An arginine stands out at this site on the DUF1653 domain-containing protein from Brevundimonas, placing a positive charge on a strand directly after a loop with two aspartates. The binder is an antibody Fv. All structures and outcomes here are computed predictions, not measurements.

Target: MSSVEETGAVFAHDVDMTGVARFRHFGAEGPLYEILGPSGDDRVRIRVVQSGEELTYPAAAARQDPRA

Starting Fv: VH: QVQLVQSGAEVKKPGASVKLSCKASGFTSNFYTISWVRQAPGQGLEWMGEILMFGGLTNYAQKFQGRVTITADTSTSTAYMELSSLRSEDTAVYYCARELLKRSSSNPDEGFDYFDSWGQGTLVTVSS VL: DIQMTQSPSSLSASVGDKVTITCHASQGISNYLAWYQQKPGKAPKPLIYAASSLLSGVPSRFSGGGSGADYTLTISSLQPEDFATYYCQQTYTSKATFGQGTKVEIK

In silico complex, binder last:
């Protein structure tokens, strides 16, 4: 389930996942992850790029995490 | 095996604060939340708030916003909950509970969307 | 916040009875629903997650169902150890609210 609002833009719970915006770091120096889509009402499903591990993750945390 | 061990019972006067601890052991990563859930005598379960052990993000129930503070010490895998301006209505057993944020490939019962481990509960009595 | 309403608040039943407990959410929760059993003086024990997924070690007489905003917990043949209070919990949001509980008592 996606909250996509416009042609070409992709958002999940107000987290921009359009193109390269979907890649973030856990905090300032953490590993890179990819946002895959929504998970429930206020989380996103993510995949850690290096390990392939999938998690459910707070959307608020993803909004705050630095972009790649 | 995961265990959540809580601090001991407390007796407080109205207007005081209480800070409870919840130590997690037997877990190999910090991709989980600790929630605090209370239960007044004879009453149901009431979710108070959570902390994401990785990164420290918190969420609080509206009812407790401004009175509750949840913190964590990731080096000791311990979460804390502080409730201020105590009233007699705050008399309850306070539980901590874990939600895992990643799915286990080796244990199908380890996953998210439920609290898979609970502490033993801590009785807080608020009386004049 | 999503309100969860359980029905009934309590019930009396005999060993061998079929028991059904319902849980109504104030909005659709897309099967993000867990059930717990709690006995006096003990922490809750999870039984079911994702509306219908039974946890290991939980007897097969327990089952969960429903969708949208309306969910059920069914005990097909009540046993002496099943007298307890049961709670539903929505996990659709991080503010994971519980129903008020259903106490199942011996008749």
């Amino acid at each position: 389930m996606s909250s996509v609002e416009e042609t070409g833009a992709v958002f999940a719970h107000d987290v921009d996942m359009t193109g390269v915006a979907r890649f973030r770091h856990f905090g300032a120096e953490g590993p890179l992850y990819e946002i895959l889509g929504p998970s429930g009402d206020d989380r996103v499903r993510i995949r850690v790029v290096q390990s392939g591990e999938e998690l459910t993750y707070p959307a608020a945390a993803a909004r705050q995490d630095p972009r790649a | 095996q995961v265990q959540l061990v809580q601090s001991g019972a407390e007796v407080k006067k109205p207007g005081a604060s209480v800070k409870l601890s919840c130590k997690a052991s037997g877990f190999t990563s910090n991709f989980y939340t600790i929630s605090w859930v209370r239960q007044a005598p004879g009453q149901g379960l009431e979710w108070m708030g959570e902390i994401l052990m990785f990164g420290g993000l918190t969420n609080y129930a509206q009812k407790f916003q401004g009175r509750v503070t949840i913190t964590a010490d990731t080096s000791t895998s311990t979460a804390y909950m502080e409730l201020s301006s105590l009233r007699s209505e705050d008399t309850a057993v306070y539980y901590c509970a874990r939600e895992l944020l990643k799915r286990s490939s080796s244990n199908p019962d380890e996953g998210f969307d439920y609290f898979d481990s609970w502490g033993q509960g801590t009785l807080v009595t608020v009386s004049s | 916040d999503i309100q969860m309403t359980q029905s009934p608040s309590s019930l009396s039943a005999s060993v061998g009875d079929k028991v059904t407990i319902t849980c109504h959410a104030s909005q659709g929760i897309s099967n993000y629903l867990a059930w717990y059993q709690q006995k006096p003086g003990k922490a809750p024990k999870p039984l079911i997650y994702a509306a219908s997924s039974l946890l290991s070690g939980v007897p097969s007489r327990f089952s969960g169902g429903g969708s949208g905003a309306d969910y059920t917990l069914t005990i097909s043949s009540l046993q002496p150890e099943d007298f307890a209070t049961y709670y539903c919990q929505q996990t659709y949001t991080s503010k994971a609210t519980f129903g008020q509980g259903t106490k199942v008592e011996i008749k």

Numbering is sequential along each chain, not by an antibody scheme. The arginine, target R43, starts in a salt bridge with heavy-chain E99. Heavy-chain F31 and F54 rest against target F26, while the light-chain loops meet target G40, D41 and D42.

Heavy-chain L57V and F112S with light-chain Y92P weaken predicted binding. The original residues touch target P58, T56 and the G40–D41 loop, respectively. The mutant cannot be placed reliably, so its contacts are unknown. Shrinking three interface side chains plausibly costs packing, but no single mutation can be blamed.

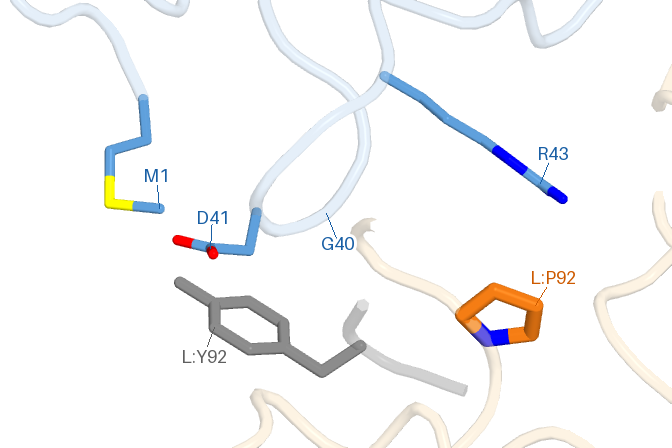
Light-chain Y92P beside target G40, D41 and R43, with the old side chain gray, the new one orange and target residues blue. Only one of the repeated predictions is pictured each time, with dashes for its possible hydrogen bonds; the discussion ignores those that don't recur across predictions.

Once heavy-chain F31I and L57H and light-chain S94T are made, the modelled interaction stays about level with the running best. Heavy-chain I31 adds target P31 and V48 to F26 and L55, heavy-chain H57 adds target A61, and light-chain T94 reaches target R43 while still hydrogen bonding to D42. The pose shifts, however, breaking a backbone hydrogen bond to target T56 and a salt bridge to E53. Gains and losses seem to cancel, and the starting design stays.

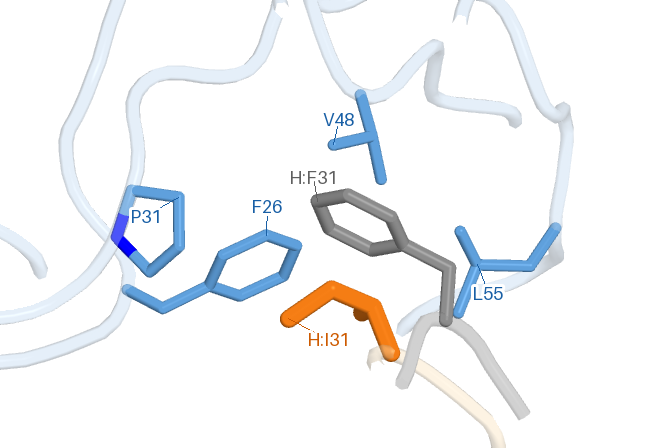
Heavy-chain F31I among target F26, P31, V48 and L55.

The heavy-chain F31L, L101R and K102L mutant loses predicted affinity. In CDR-H3, L101 originally pairs its backbone with target T56, and K102 forms a salt bridge with target E53. Leucine cannot supply that charge, but without a dependable pose the cause remains open.

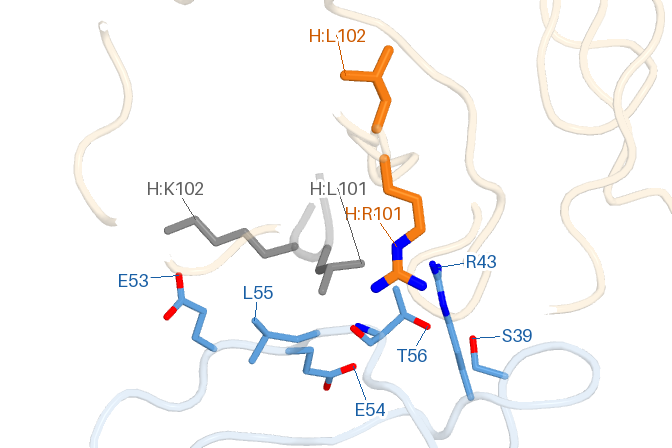
Heavy-chain L101R and K102L near target E53, E54, L55 and T56.

Incorporating heavy-chain S104D is expected to boost affinity greatly. Neither serine nor aspartate at this CDR-H3 position keeps steady contact with the target, yet the pose moves. Heavy-chain S29 gains a hydrogen bond to target E53, and heavy-chain F31 picks up target P31 and V48. Heavy-chain L52 leaves target P58, and the T56 backbone bond and E53 salt bridge disappear. The effect may be indirect, through loop shape, since the contacts alone do not explain it. This mutant becomes the running best.

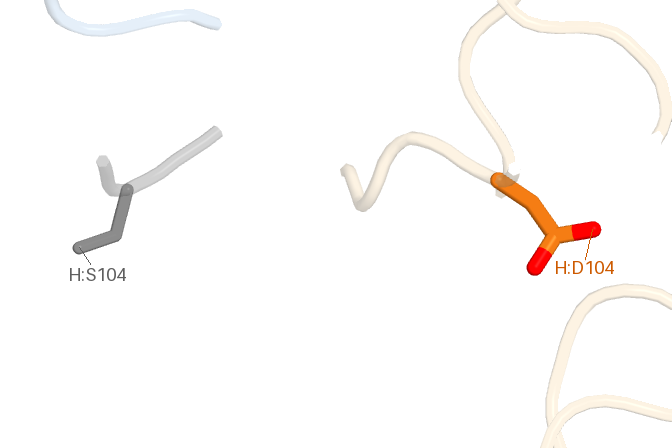
Heavy-chain S104D, with no target residue near enough to draw.

It seems from the prediction that the heavy-chain F31L, L101M and R103Y mutant binds less strongly than the running best. Heavy-chain M101 adds target E54, and heavy-chain Y103 replaces a like-charge approach to target R45 with hydrogen bonds to R45 and E54. However, heavy-chain L31 gives up target P31 and L55, and heavy-chain D113 loses its bond to target S39. These losses may outweigh the attractive new chemistry.

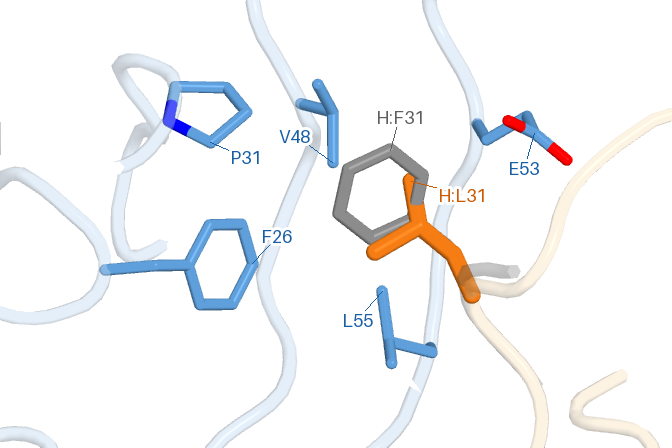
Heavy-chain F31L among target F26, P31, V48, E53 and L55.

Following heavy-chain F54R, L101R and R103F, computed affinity falls sharply against the running best. Heavy-chain F54 had covered target F26 and P31, and heavy-chain L101 had lain against target R45, L55 and T56. No trustworthy pose emerges. One new arginine would face a nonpolar patch and the other a positive charge, either of which could be costly.

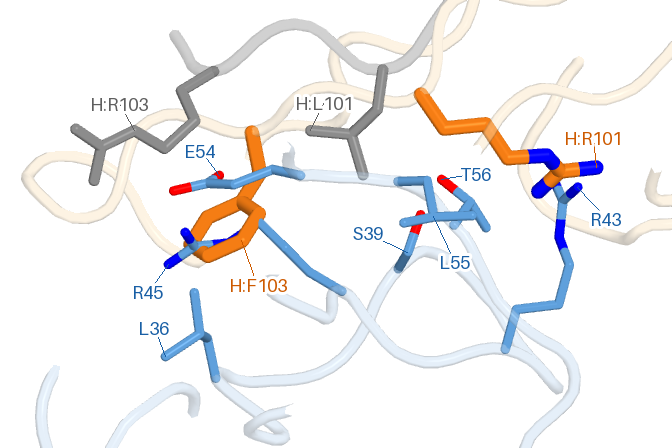
Heavy-chain L101R and R103F near target R43, R45, E54 and L55.

Heavy-chain L57T and D113N with light-chain Y92K greatly weaken modelled binding. Heavy-chain T57 only grazes target P58. Heavy-chain N113 keeps hydrogen bonds to target S39 and T56 but, being neutral, forfeits the salt bridge to R43. Light-chain K92 gains a salt bridge to target D41 and stops covering G40. The new ion pair apparently cannot repay the combined losses.

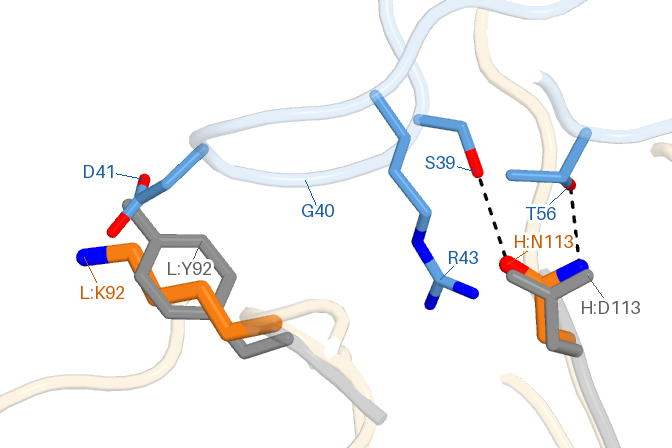
Light-chain Y92K and heavy-chain D113N beside target S39, G40, D41, R43 and T56.

Once heavy-chain E50K and R103F and light-chain Y32R are made, the predicted interaction is severely undermined. Beforehand, heavy-chain E50 sits at the fringe of target R43, heavy-chain R103 lies against target R45, and light-chain Y32 contacts target S39 and G40. The mutant's placement is uncertain. Reversing a charge near target R43 could be repulsive, though that change is not isolated.

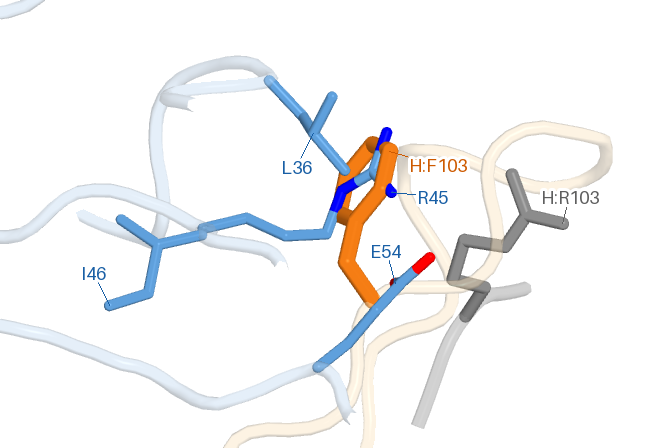
Heavy-chain R103F near target L36, R45, I46 and E54.

The heavy-chain L101Q mutant roughly keeps its predicted affinity. Glutamine retains leucine's packing against target R45 and L55, and its amide can hydrogen bond, here to T56 and the L55 backbone. Elsewhere, a salt bridge to target E54 appears and a hydrogen bond to S39 goes. The position seems to tolerate polarity, but the mutation is not carried forward.

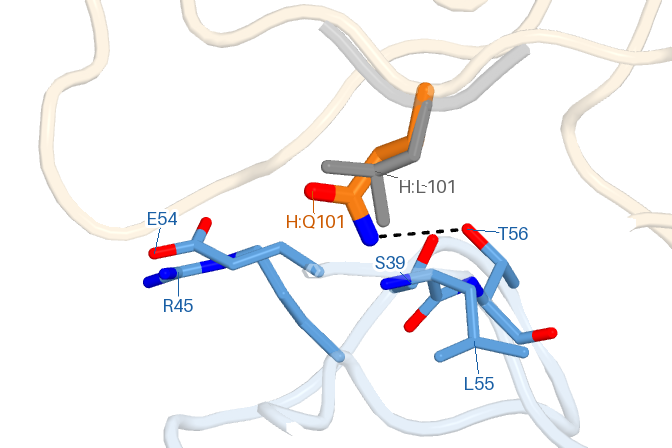
Heavy-chain L101Q beside target R45, E54, L55 and T56.

Incorporating light-chain Y32T, S53N and T91W is predicted to raise affinity. Light-chain T32 relinquishes the tyrosine's contacts with target S39 and G40, position 53 has no stable contact either way, and light-chain W91 keeps the backbone hydrogen bond to target R43. Meanwhile, heavy-chain R103 leaves target R45 for a salt bridge with E54. Trading repulsion for attraction may help, although that bridge also appears with heavy-chain L101Q without a gain. All three mutations enter the running best, with the credit unresolved.

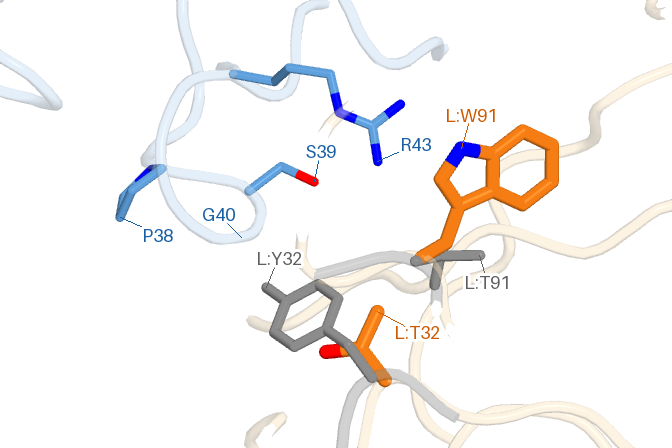
Light-chain Y32T and T91W near target P38, S39, G40 and R43.

It seems that the heavy-chain G111D mutant, as modelled, binds far less strongly than the running best. This CDR-H3 glycine only brushes target R45. An aspartate might look like a partner for that arginine, but no reliable pose results. The loop may need glycine's small size or backbone freedom.

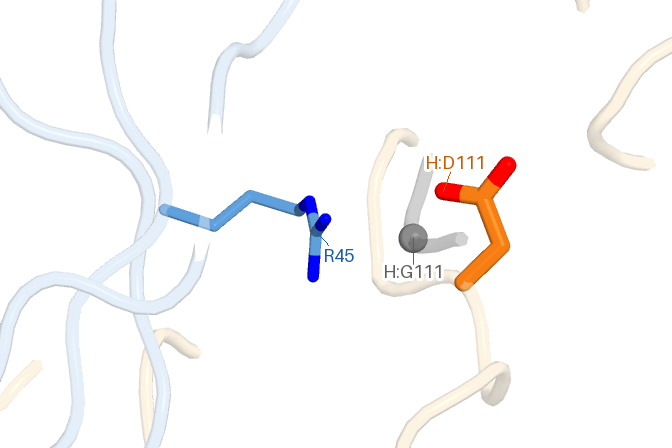
Heavy-chain G111D beside target R45.

Following heavy-chain L101F, predicted affinity decreases relative to the running best. Phenylalanine touches the same target residues as leucine: R45, E54 and L55. Heavy-chain R103, though, again lies close to the like charge of target R45, suggesting that the bulkier ring disturbs the surrounding loop.

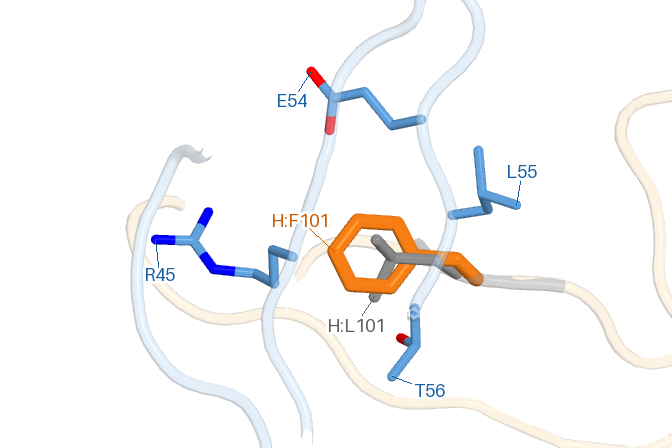
Heavy-chain L101F beside target R45, E54, L55 and T56.

In CDR-L3, light-chain Y92P alone greatly weakens computed binding. The backbone hydrogen bond to target D41 survives, but the tyrosine's packing against G40 and D41 vanishes, and light-chain T93 also lets go of target D41. The backbone bond appears insufficient without a side chain covering this loop, and proline may also constrain CDR-L3.

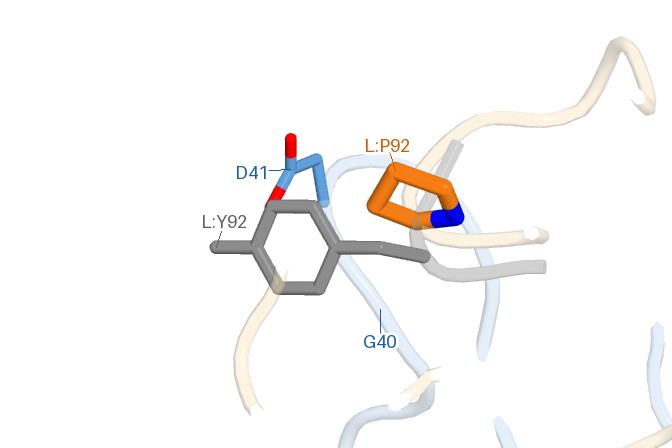
Light-chain Y92P beside target G40 and D41.

Once heavy-chain S29K and L52W and light-chain T93H are made, the predicted interaction is essentially preserved. Heavy-chain K29 trades a hydrogen bond to target E53 for packing. Heavy-chain W52 keeps target Y57 while adding P58 and a bond to the T56 backbone, and light-chain H93 adds hydrogen bonds to target D41 and D42. The extra contacts bring no clear benefit, so the running best stands.

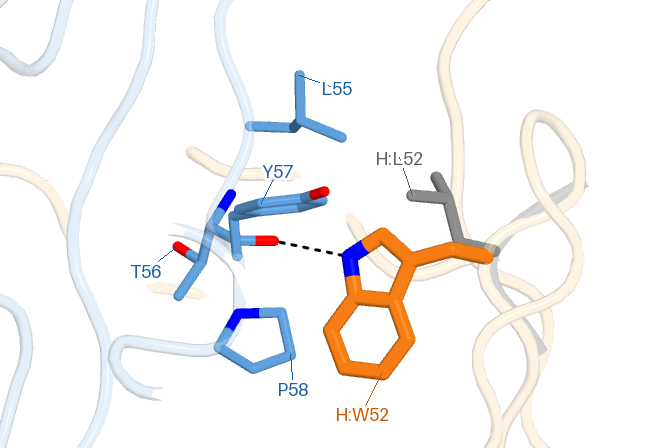
Heavy-chain L52W near target L55, T56, Y57 and P58.

The heavy-chain L101G mutant loses modelled affinity. Where leucine lies against target R45, E54 and L55, glycine scarcely reaches E54. Heavy-chain F112 takes over those contacts, but the salt bridges from heavy-chain E99 to target R43 and heavy-chain R103 to target E54 break. The leucine probably helps organize CDR-H3 as well as filling space.

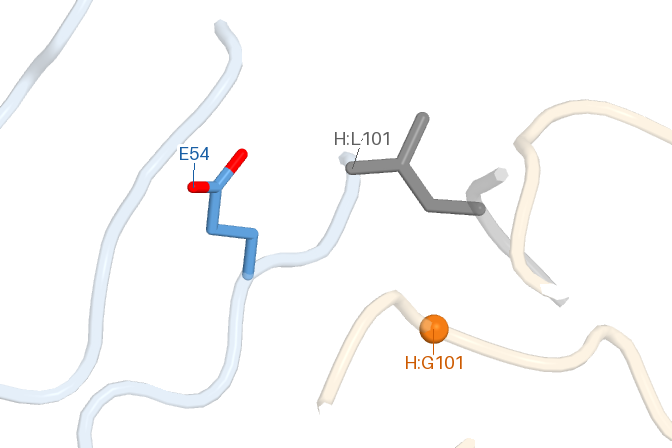
Heavy-chain L101G beside target E54.

The overall best design carries heavy-chain S104D and light-chain Y32T, S53N and T91W, and is predicted to bind far better than the start.

Final Fv: VH: QVQLVQSGAEVKKPGASVKLSCKASGFTSNFYTISWVRQAPGQGLEWMGEILMFGGLTNYAQKFQGRVTITADTSTSTAYMELSSLRSEDTAVYYCARELLKRDSSNPDEGFDYFDSWGQGTLVTVSS VL: DIQMTQSPSSLSASVGDKVTITCHASQGISNTLAWYQQKPGKAPKPLIYAASNLLSGVPSRFSGGGSGADYTLTISSLQPEDFATYYCQQWYTSKATFGQGTKVEIK

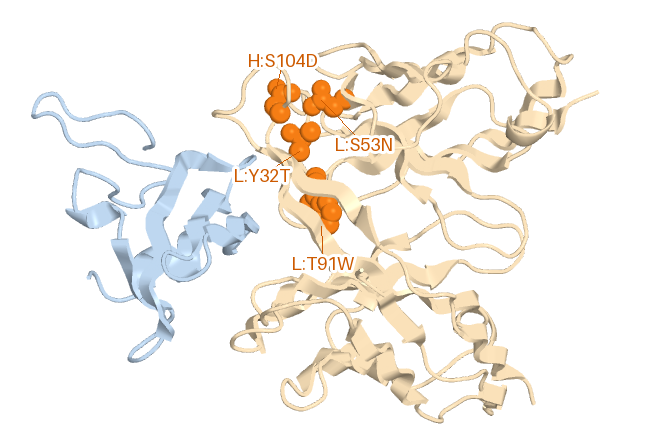
The final complex, with the target pale blue, the binder pale orange and the mutated side chains as orange spheres.

For this target, the predictions favor nonpolar packing alongside matched charges. Heavy-chain F31 and F54 cover target F26 and P31, while heavy-chain L52 and L57 meet the target's Y57–P58 stretch. Isoleucine at heavy-chain 31 and tryptophan at 52 are tolerated within combined mutants. Acidic heavy-chain E99 and D113 hold target R43, and basic heavy-chain R103 pairs with target E54. Light-chain W91 binds target R43 through its backbone, and light-chain Y92 lies over target G40 and D41.

In heavy-chain CDR-H3, the predictions prefer aspartate at 104 despite its lack of steady contact, glycine at 111, and a medium-sized leucine or glutamine at 101. They disfavor phenylalanine or glycine at heavy-chain 101, aspartate at heavy-chain 111 and proline at light-chain 92. Less certainly, because the evidence comes from combined mutations, they also argue against removing acids near target R43 or aiming new arginines at target F26 and R45.